Side-chain substitutions in a minibinder designed against dual specificity phosphatase 1

Target, dual specificity phosphatase 1: MYPPSEGGPVEILPFLYLGSAYHASRKDMLDALGITALINVSANCPNHFEGHYQYKSIPVEDNHKADISSWFNEAIDFIDSVKNDGGRVFVHCQAGISRSATICLAYLMRTNRVKLDEAFEFVKQRRSIISPNFSFMGQLLQFDNTDAVPFYMTVLFIYFYISALGFLPSQT

Starting minibinder: GIKEMKKELEELLEEYKKTGKKEVIVKFLALQQKFLELKSEIFDKNNPEDVKTFFEIMDLSKELYEEIVERYRKKNQ

The predicted pose of the binder on its target:
């Protein structure tokens, strides 16, 4: 059983939605939002409704080894193609936290010509749990053609520090 | 192991201080992600040498984050 929904898929743009594998399994939610295409950014999540929606699979794991950035241009082209046909795209991974968020960020950065900081804040305000892994943030930074090292570096350090401290034994 | 990770991080810090290149930041973030994923495979929290190396990695990481921020501020002055 999937965890309880924090609501339906989240609108990033009128034609672009973000969420989890739970949302991807809910035809009622997808149809209510007029979704016509999905991008499945996972190696293990099934495409539940082939034949009803147009699917693109990006089979990457959420880890330091995954090369998600090699997929950015294909994903952007797919989203634009669906938009130009009058459709709507739902981008998901397992949790809607890291992989699918990374794809949405790349789309915003390229098509709206915004820096990673601006794209991140925009998506974070709409789905507050997004947190691309550190390697994906680096790949997004490389995709950002500006020479900016934005505010998110301090956020990444805080996340690294807190996460690393959880590895230490509790000492009294 | 964790000592190999420390060495990689030392090399990245030196390279970044010398070059300031964004590609080094990208490698650093990938290394940070790797550290968080493989900690139990490369880190024995009951081994005093591993704990010492862990804190050295934390100090080096902080130094590299600080160097990145400082370099960026200079570029934007």
């Amino acid at each position: 059983m999937y965890p309880p929904s924090e609501g339906g898929p989240v609108e990033i743009l009128p034609f672009l939605y973000l969420g989890s594998a739970y949302h991807a399994s809910r035809k009622d939610m997808l149809d209510a939002l007029g979704i016509t295409a999905l991008i499945n950014v996972s190696a293990n999540c099934p495409n539940h409704f082939e034949g009803h929606y147009q699917y693109k699979s990006i089979p990457v794991e959420d880890n330091h080894k995954a090369d998600i950035s090699s997929w950015f241009n294909e994903a952007i082209d797919f989203i634009d193609s669906v938009k130009n046909d009058g459709g709507r795209v739902f981008v998901h991974c397992q949790a809607g936290i890291s992989r699918s968020a990374t794809i949405c960020l790349a789309y915003l950065m390229r098509t709206n010509r915004v820096k990673l900081d601006e794209a991140f804040e925009f998506v974070k305000q709409r789905r507050s749990i997004i947190s691309p892994n550190f390697s994906f943030m680096g790949q997004l930074l490389q995709f950002d053609n500006t020479d900016a090292v934005p505010f998110y570096m301090t956020v990444l350090f805080i996340y690294f520090y807190i996460s690393a401290l959880g590895f230490l034994p509790s000492q009294t | 192991g964790i000592k190999e990770m420390k060495k990689e991080l030392e090399e990245l810090l030196e390279e970044y201080k010398k070059t300031g290149k964004k590609e080094v930041i990208v490698k650093f973030l990938a290394l940070q992600q790797k550290f968080l994923e493989l900690k139990s495979e490369i880190f024995d929290k009951n081994n005093p040498e591993d704990v010492k190396t862990f804190f050295e990695i934390m100090d080096l990481s902080k130094e590299l984050y600080e160097e990145i921020v400082e370099r960026y501020r200079k570029k934007n002055q």

All structures and binding effects described here were predicted by computation, and none is an experimental finding.

Step 1. In the binder, Gln32 was changed to Asn and Met58 to Phe. Gln32, on helix 2, had rested on the target's Phe134 and Phe160, and Met58, on helix 3, against its Phe160, Tyr161 and Ala164. The variant came out far behind the parent sequence in the prediction, with no reliable binding arrangement. Asn may have been too short, or Phe too rigid, for this aromatic surface.

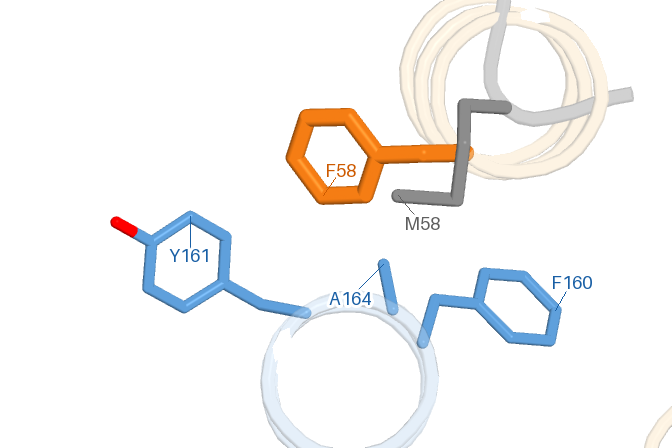
Met58 to Phe beside the target's Phe160, Tyr161 and Ala164, with the old side chain gray, the new one orange and target residues blue. In every panel, a dashed line is a polar contact in that particular model; some don't hold up in repeat predictions, and the text doesn't count them.

Step 2. The substitutions were Gln32 to Phe, Glu37 to Met and Met58 to Arg. Glu37 had touched the target's Asn63 and hydrogen-bonded to His64, including its backbone. The prediction put this design far behind and could not place it confidently. Met cannot reproduce those bonds, and Arg would bring charge to a largely nonpolar patch.

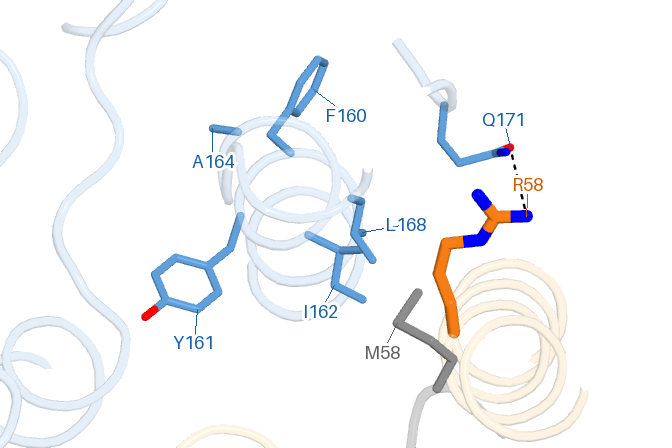
Met58 to Arg near the target's Phe160, Tyr161 and Ala164.

Step 3. Helix 2 received Lys22 to Arg, Lys34 to Ser and Glu37 to Arg. Lys22 had hydrogen-bonded to the target's backbone at Leu141, Asp144 and Thr146, while Lys34 and Glu37 met its His64. Predicted binding fell far behind, and the docking was uncertain. Disturbing polar anchors at both ends of the helix was a plausible cause.

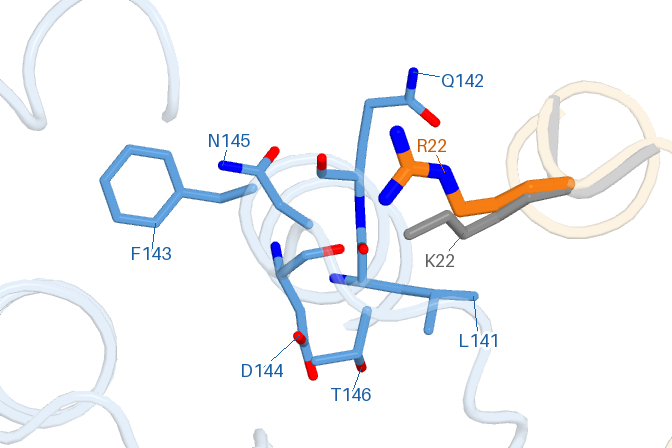
Lys22 to Arg, overlaid on the parent's pose, near the target's Leu141, Asp144 and Thr146.

Step 4. Glu23 to Tyr was combined with Tyr65 to Leu and Tyr72 to Phe. Glu23 had grazed the target's Gln142, Tyr65 had lain across its Met153, Leu156 and Phe157, and Tyr72 had met its Ala148 and Val149. This variant came out behind in the prediction. Tyr23 remained peripheral, Leu65 exchanged the target's Leu156 for Thr154, and Phe72 shifted to its Asp147 and Pro150. Leu may have covered the hydrophobic patch less fully than a ring.

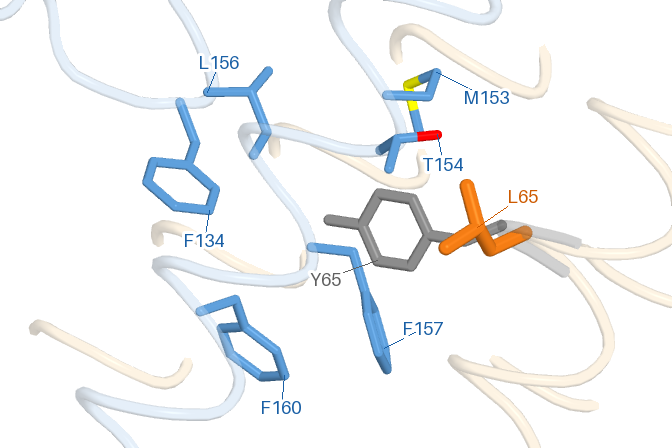
Tyr65 to Leu among the target's Met153, Thr154, Leu156 and Phe157.

Step 5. Gln32 to Trp, Glu37 to Arg and Tyr65 to Met altered the residues facing the target's Phe134, His64 and Phe157, respectively. In the prediction the design landed far behind, without a dependable pose. Added bulk at 32, reversed charge at 37 or the lost ring at 65 could each have contributed.

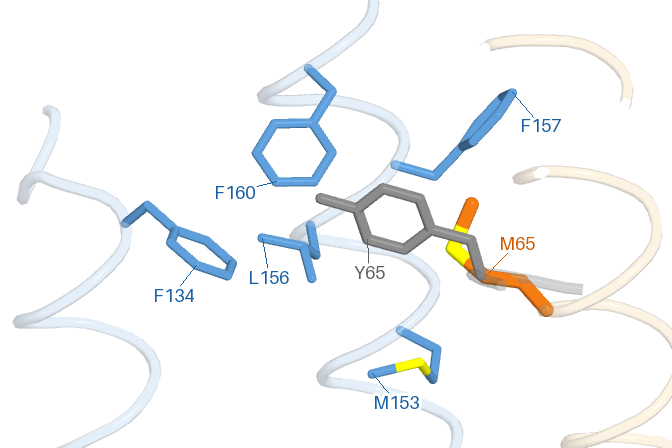
Tyr65 to Met beside the target's Met153, Leu156 and Phe157.

Step 6. Lys22, bonded to the target's backbone around Leu141, became His, and Phe35, which lay against the target's Phe160 and Phe167, became Asn. The pair came out far behind in the prediction, and no clear complex emerged. His probably lacked the reach of Lys, while Asn offered little nonpolar surface.

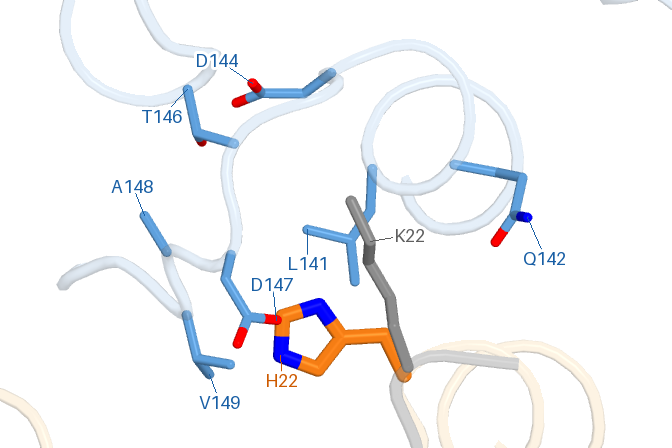
Lys22 to His, overlaid on the parent's pose, near the target's Leu141, Asp144 and Thr146.

Step 7. Leu29 to Asp and Gln33 to Asn lay a helical turn apart. Leu29 had contacted the target's Phe134, Gly138 and Leu156. Gln33 had touched its His64 and Asn133 through Ser135, hydrogen-bonding to the Phe134 backbone. The prediction left the variant far behind, its placement unresolved. Burying a carboxylate is costly, and the shorter amide may have missed the backbone.

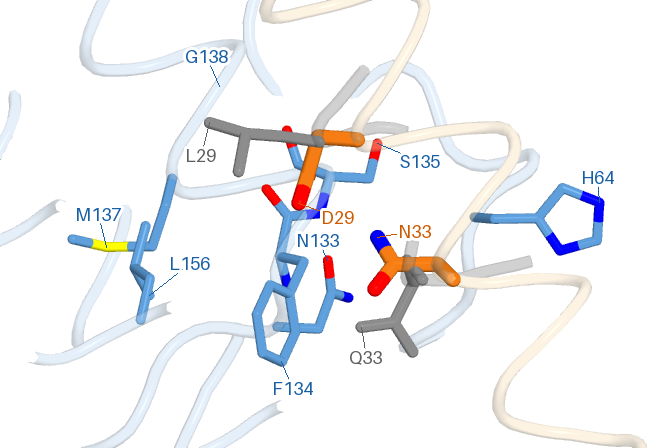
Leu29 to Asp and Gln33 to Asn, overlaid on the parent's pose, around the target's Phe134, Ser135 and Gly138.

Step 8. Gln33 to Asn, at the bond to the target's Phe134, was paired with Lys62 to Arg, at a contact with its Phe157. Although both substitutions were conservative, the design came out far behind in the prediction and had no trustworthy pose. Asn33 was shared with step 7, suggesting that length mattered there, though it was never tested alone.

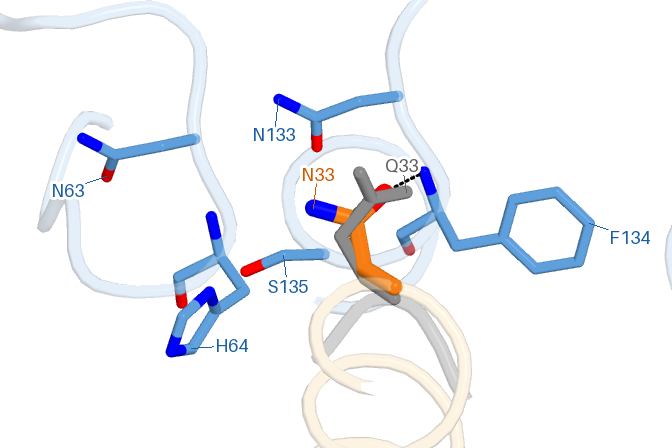
Gln33 to Asn near the target's His64, Asn133 and Phe134.

Step 9. Gln32 to Glu and Glu37 to Met changed the residues at the target's Phe134 and Phe160 and at its His64. Again the prediction placed the variant far behind, with its binding mode undefined. A charge against aromatic rings and the removal of hydrogen-bonding groups were both plausible penalties.

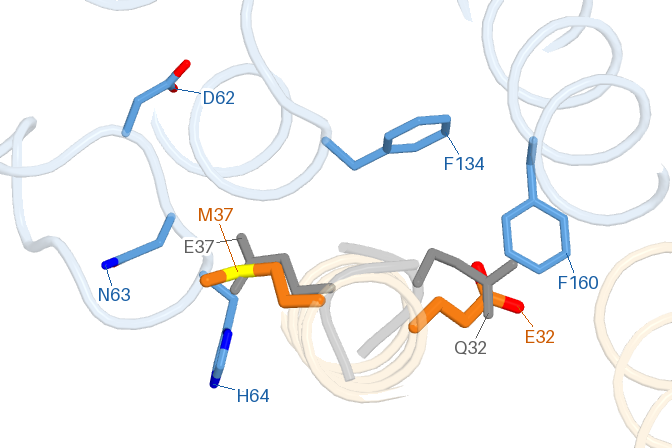
Glu37 to Met and Gln32 to Glu, overlaid on the parent's pose, near the target's His64, Phe134 and Phe160.

Step 10. Lys34, which touched the target's His64, became Tyr, and Val51, which had no lasting target contact, became Ile. The design came out ahead in the prediction and became the parent sequence, carrying both substitutions forward. Tyr34 still met the target's His64, and Ile51 stayed off the interface. A ring may suit the imidazole better, but Ile51 could also have helped by steadying helix 3.

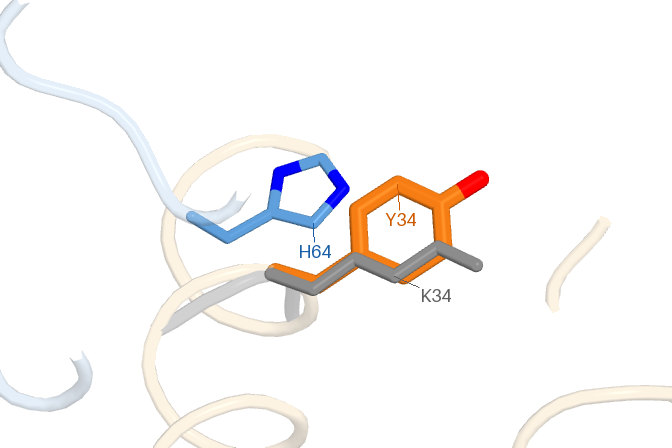
Lys34 to Tyr beside the target's His64.

Step 11. Lys22 to Met and Tyr72 to Arg replaced residues that, in the new parent, bonded to the target's Leu141 and Thr146 backbone and touched its Ala148 and Val149, respectively. The variant trailed far behind in the prediction and could not be docked with confidence. Met lacks the amine that donated those bonds, and Arg may have suited its nonpolar neighbors poorly.

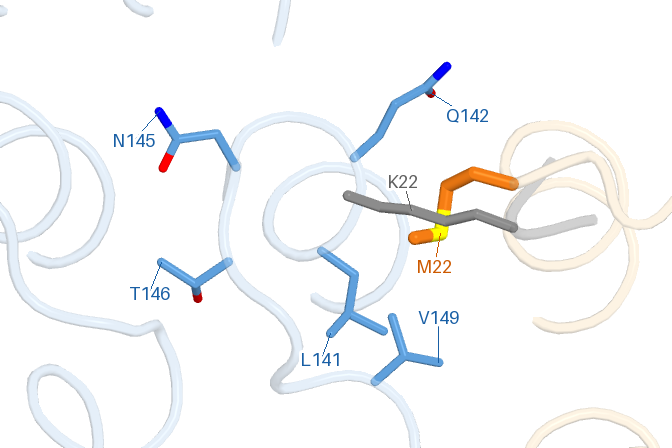
Lys22 to Met near the target's Leu141 and Thr146.

Step 12. The substitutions were Leu29 to Val, Phe35 to Met and Lys39 to Ile. Leu29 had met the target's Phe134 and Gly138, Phe35 its Phe160, and Lys39 had hydrogen-bonded to its Ser163 and Ala164 backbone. This design finished far behind in the prediction, with no settled pose. Ile cannot make those bonds, and β-branched Val and Ile favor helices less than the residues they replaced.

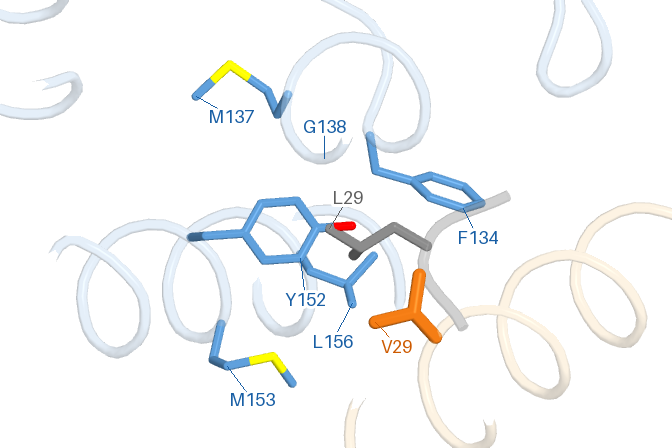
Leu29 to Val near the target's Phe134, Met137 and Gly138.

Step 13. Gln32 to Leu was joined by Ser61 to Thr and Val69 to Gln. Gln32 and Ser61 had both touched the target's Phe160, and Val69 had brushed its Met153 and Thr154. The prediction put the variant far behind. Leu32 kept the contacts of Gln, but Thr61 moved to the target's Phe157 and Gln69 to its Pro150. The binder's Tyr65 left the target's Leu156 and Phe157 to hydrogen-bond with Thr154, and Leu29 lost the target's Gly138. Helix 3 had apparently slipped.

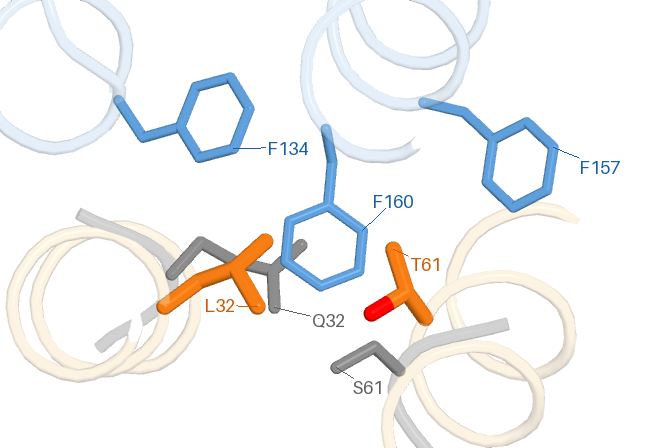
Gln32 to Leu and Ser61 to Thr near the target's Phe134, Phe157 and Phe160.

Step 14. Leu29 to Val, Gln32 to Tyr and Gln33 to Met changed a cluster of residues surrounding the target's Phe134. Far behind in the prediction, the variant had no credible docked structure. Met33 could not supply the backbone hydrogen bond, and the altered shapes at 29 and 32 may have spoiled the fit around the ring.

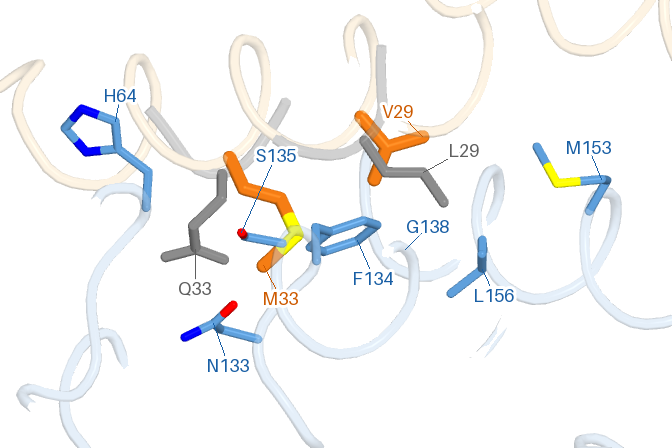
Gln33 to Met and Leu29 to Val, overlaid on the parent's pose, around the target's Asn133, Phe134 and Gly138.

Step 15. Glu23 to Arg and Val69 to Ile, both at glancing contacts, accompanied Leu29 to Phe, facing the target's Phe134 and Gly138. The design came out about level in the prediction, and the parent was retained. Phe29 additionally reached the target's Met137, Met153 and Leu156, Ile69 settled against its Met153 and Thr154, and Arg23 stayed marginal. Position 29 seemed to accept a larger hydrophobe, but the extra contacts brought no net gain.

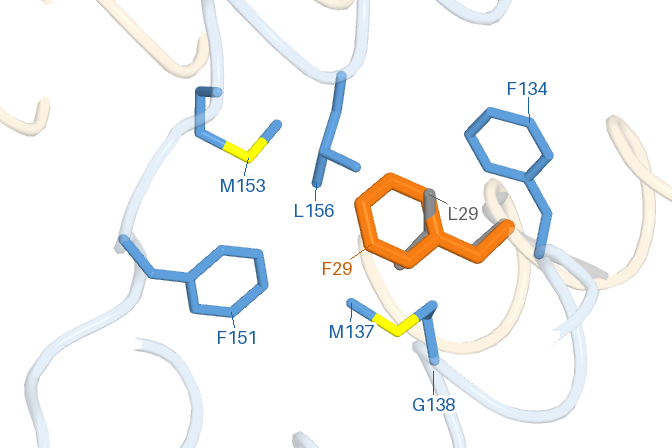
Leu29 to Phe among the target's Phe134, Met137, Met153 and Leu156.

Step 16. The substitutions were Asn47 to Asp, in a binder loop without steady target contacts, Val69 to Ala, at the edge of the target's Met153 and Thr154, and Tyr72 to Ile, against its Ala148 and Val149. The variant came out ahead in the prediction, and all three passed into the parent sequence. Ile72 met the target's Val149 and Phe151, Ala69 only skimmed its Thr154, and Asp47 remained clear. Leu29 also gained the target's Met137 and Met153, so the smaller side chains may have allowed a closer fit.

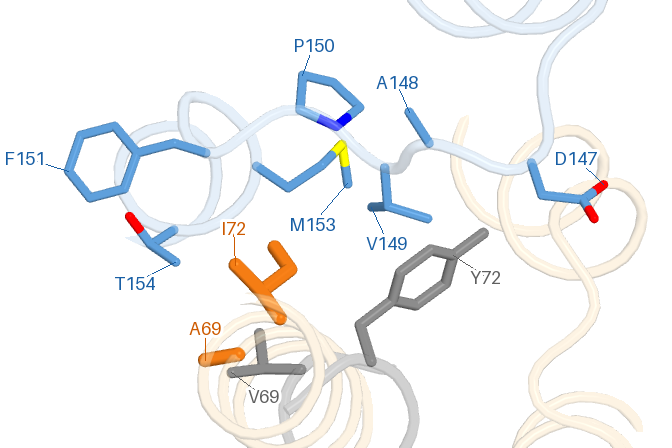
Tyr72 to Ile and Val69 to Ala near the target's Val149, Phe151 and Thr154.

Step 17. Glu23 to Gln, at the interface rim, came with Lys39 to His and Tyr65 to Gln. Lys39 had bonded to the target's Ala164 backbone, and Tyr65 had spanned its Met153, Leu156, Phe157 and Phe160. The prediction left this design far behind. Gln23 stayed peripheral, His39 lost the bond, and Gln65 kept only the target's Phe157. The binder's Phe28 and Ile68 also met that ring, while Ile25 and Val26 lost contacts, suggesting a wider rearrangement.

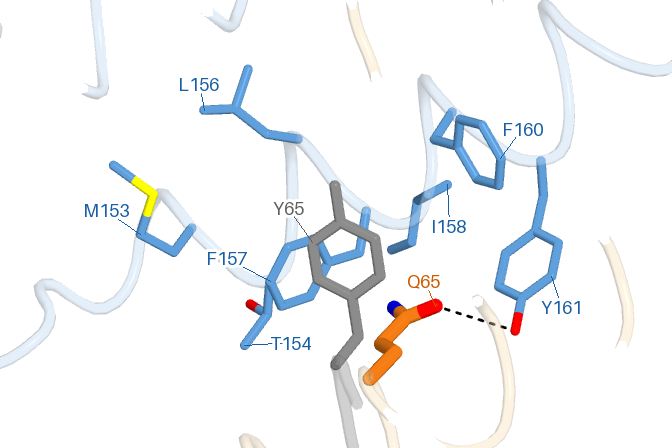
Tyr65 to Gln near the target's Met153, Leu156, Phe157 and Phe160.

Step 18. Lys22 to Leu, Glu23 to Asp and Leu36 to Pro all fell in helix 2. Lys22 had bonded to the target's backbone, Glu23 had grazed its Gln142, and Leu36 had nestled among its Phe134, Phe160, Ser163 and Ala164. The variant came out far behind in the prediction, lacking a reliable pose. Leu22 could not make the bonds, and Pro probably distorted the helix at a central contact.

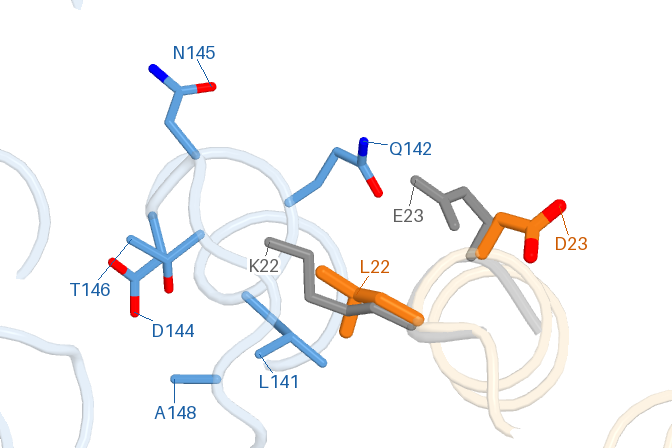
Lys22 to Leu and Glu23 to Asp, overlaid on the parent's pose, near the target's Leu141, Gln142 and Thr146.

The best design was that of step 16, carrying Lys34 to Tyr, Asn47 to Asp, Val51 to Ile, Val69 to Ala and Tyr72 to Ile. It came out far ahead of the starting design in the prediction, with a confidently modelled interface.

Final minibinder: GIKEMKKELEELLEEYKKTGKKEVIVKFLALQQYFLELKSEIFDKNDPEDIKTFFEIMDLSKELYEEIAERIRKKNQ

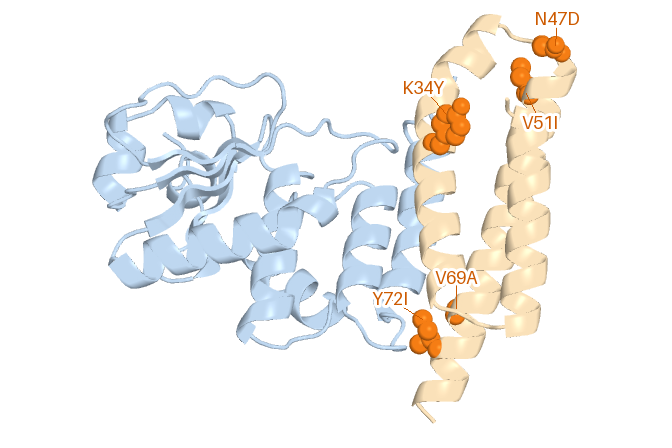
The final complex, with the target pale blue, the binder pale orange and side chains that differ from the start as orange spheres.

Because substitutions were always made in groups, preferences at single positions remained inferences. The predictions favored hydrophobic cover for the target's Phe134, Met137, Leu141 and Met153 to Ala164, supplied by the binder's Ile25, Val26, Leu29, Phe35, Leu36, Met58, Tyr65 and Ile68. Position 29 appeared to need at least the size of Leu, and position 65 a broad aromatic ring. They also favored long polar side chains at the margins: Lys22 for the target's Leu141 and Thr146 backbone, Gln33 for its Phe134 backbone, Glu37 for its His64 and Lys39 for its Ala164 backbone. Every variant that replaced one of these, or Gln32, fell far behind.

The predicted gains arose around this core, in designs with an aromatic residue at 34 beside the target's His64 and compact nonpolar residues at 69 and 72 near its Val149 to Thr154. The predictions argued against shortening or removing the hydrogen-bonding side chains, placing charge on the hydrophobic face, or introducing proline into helix 2.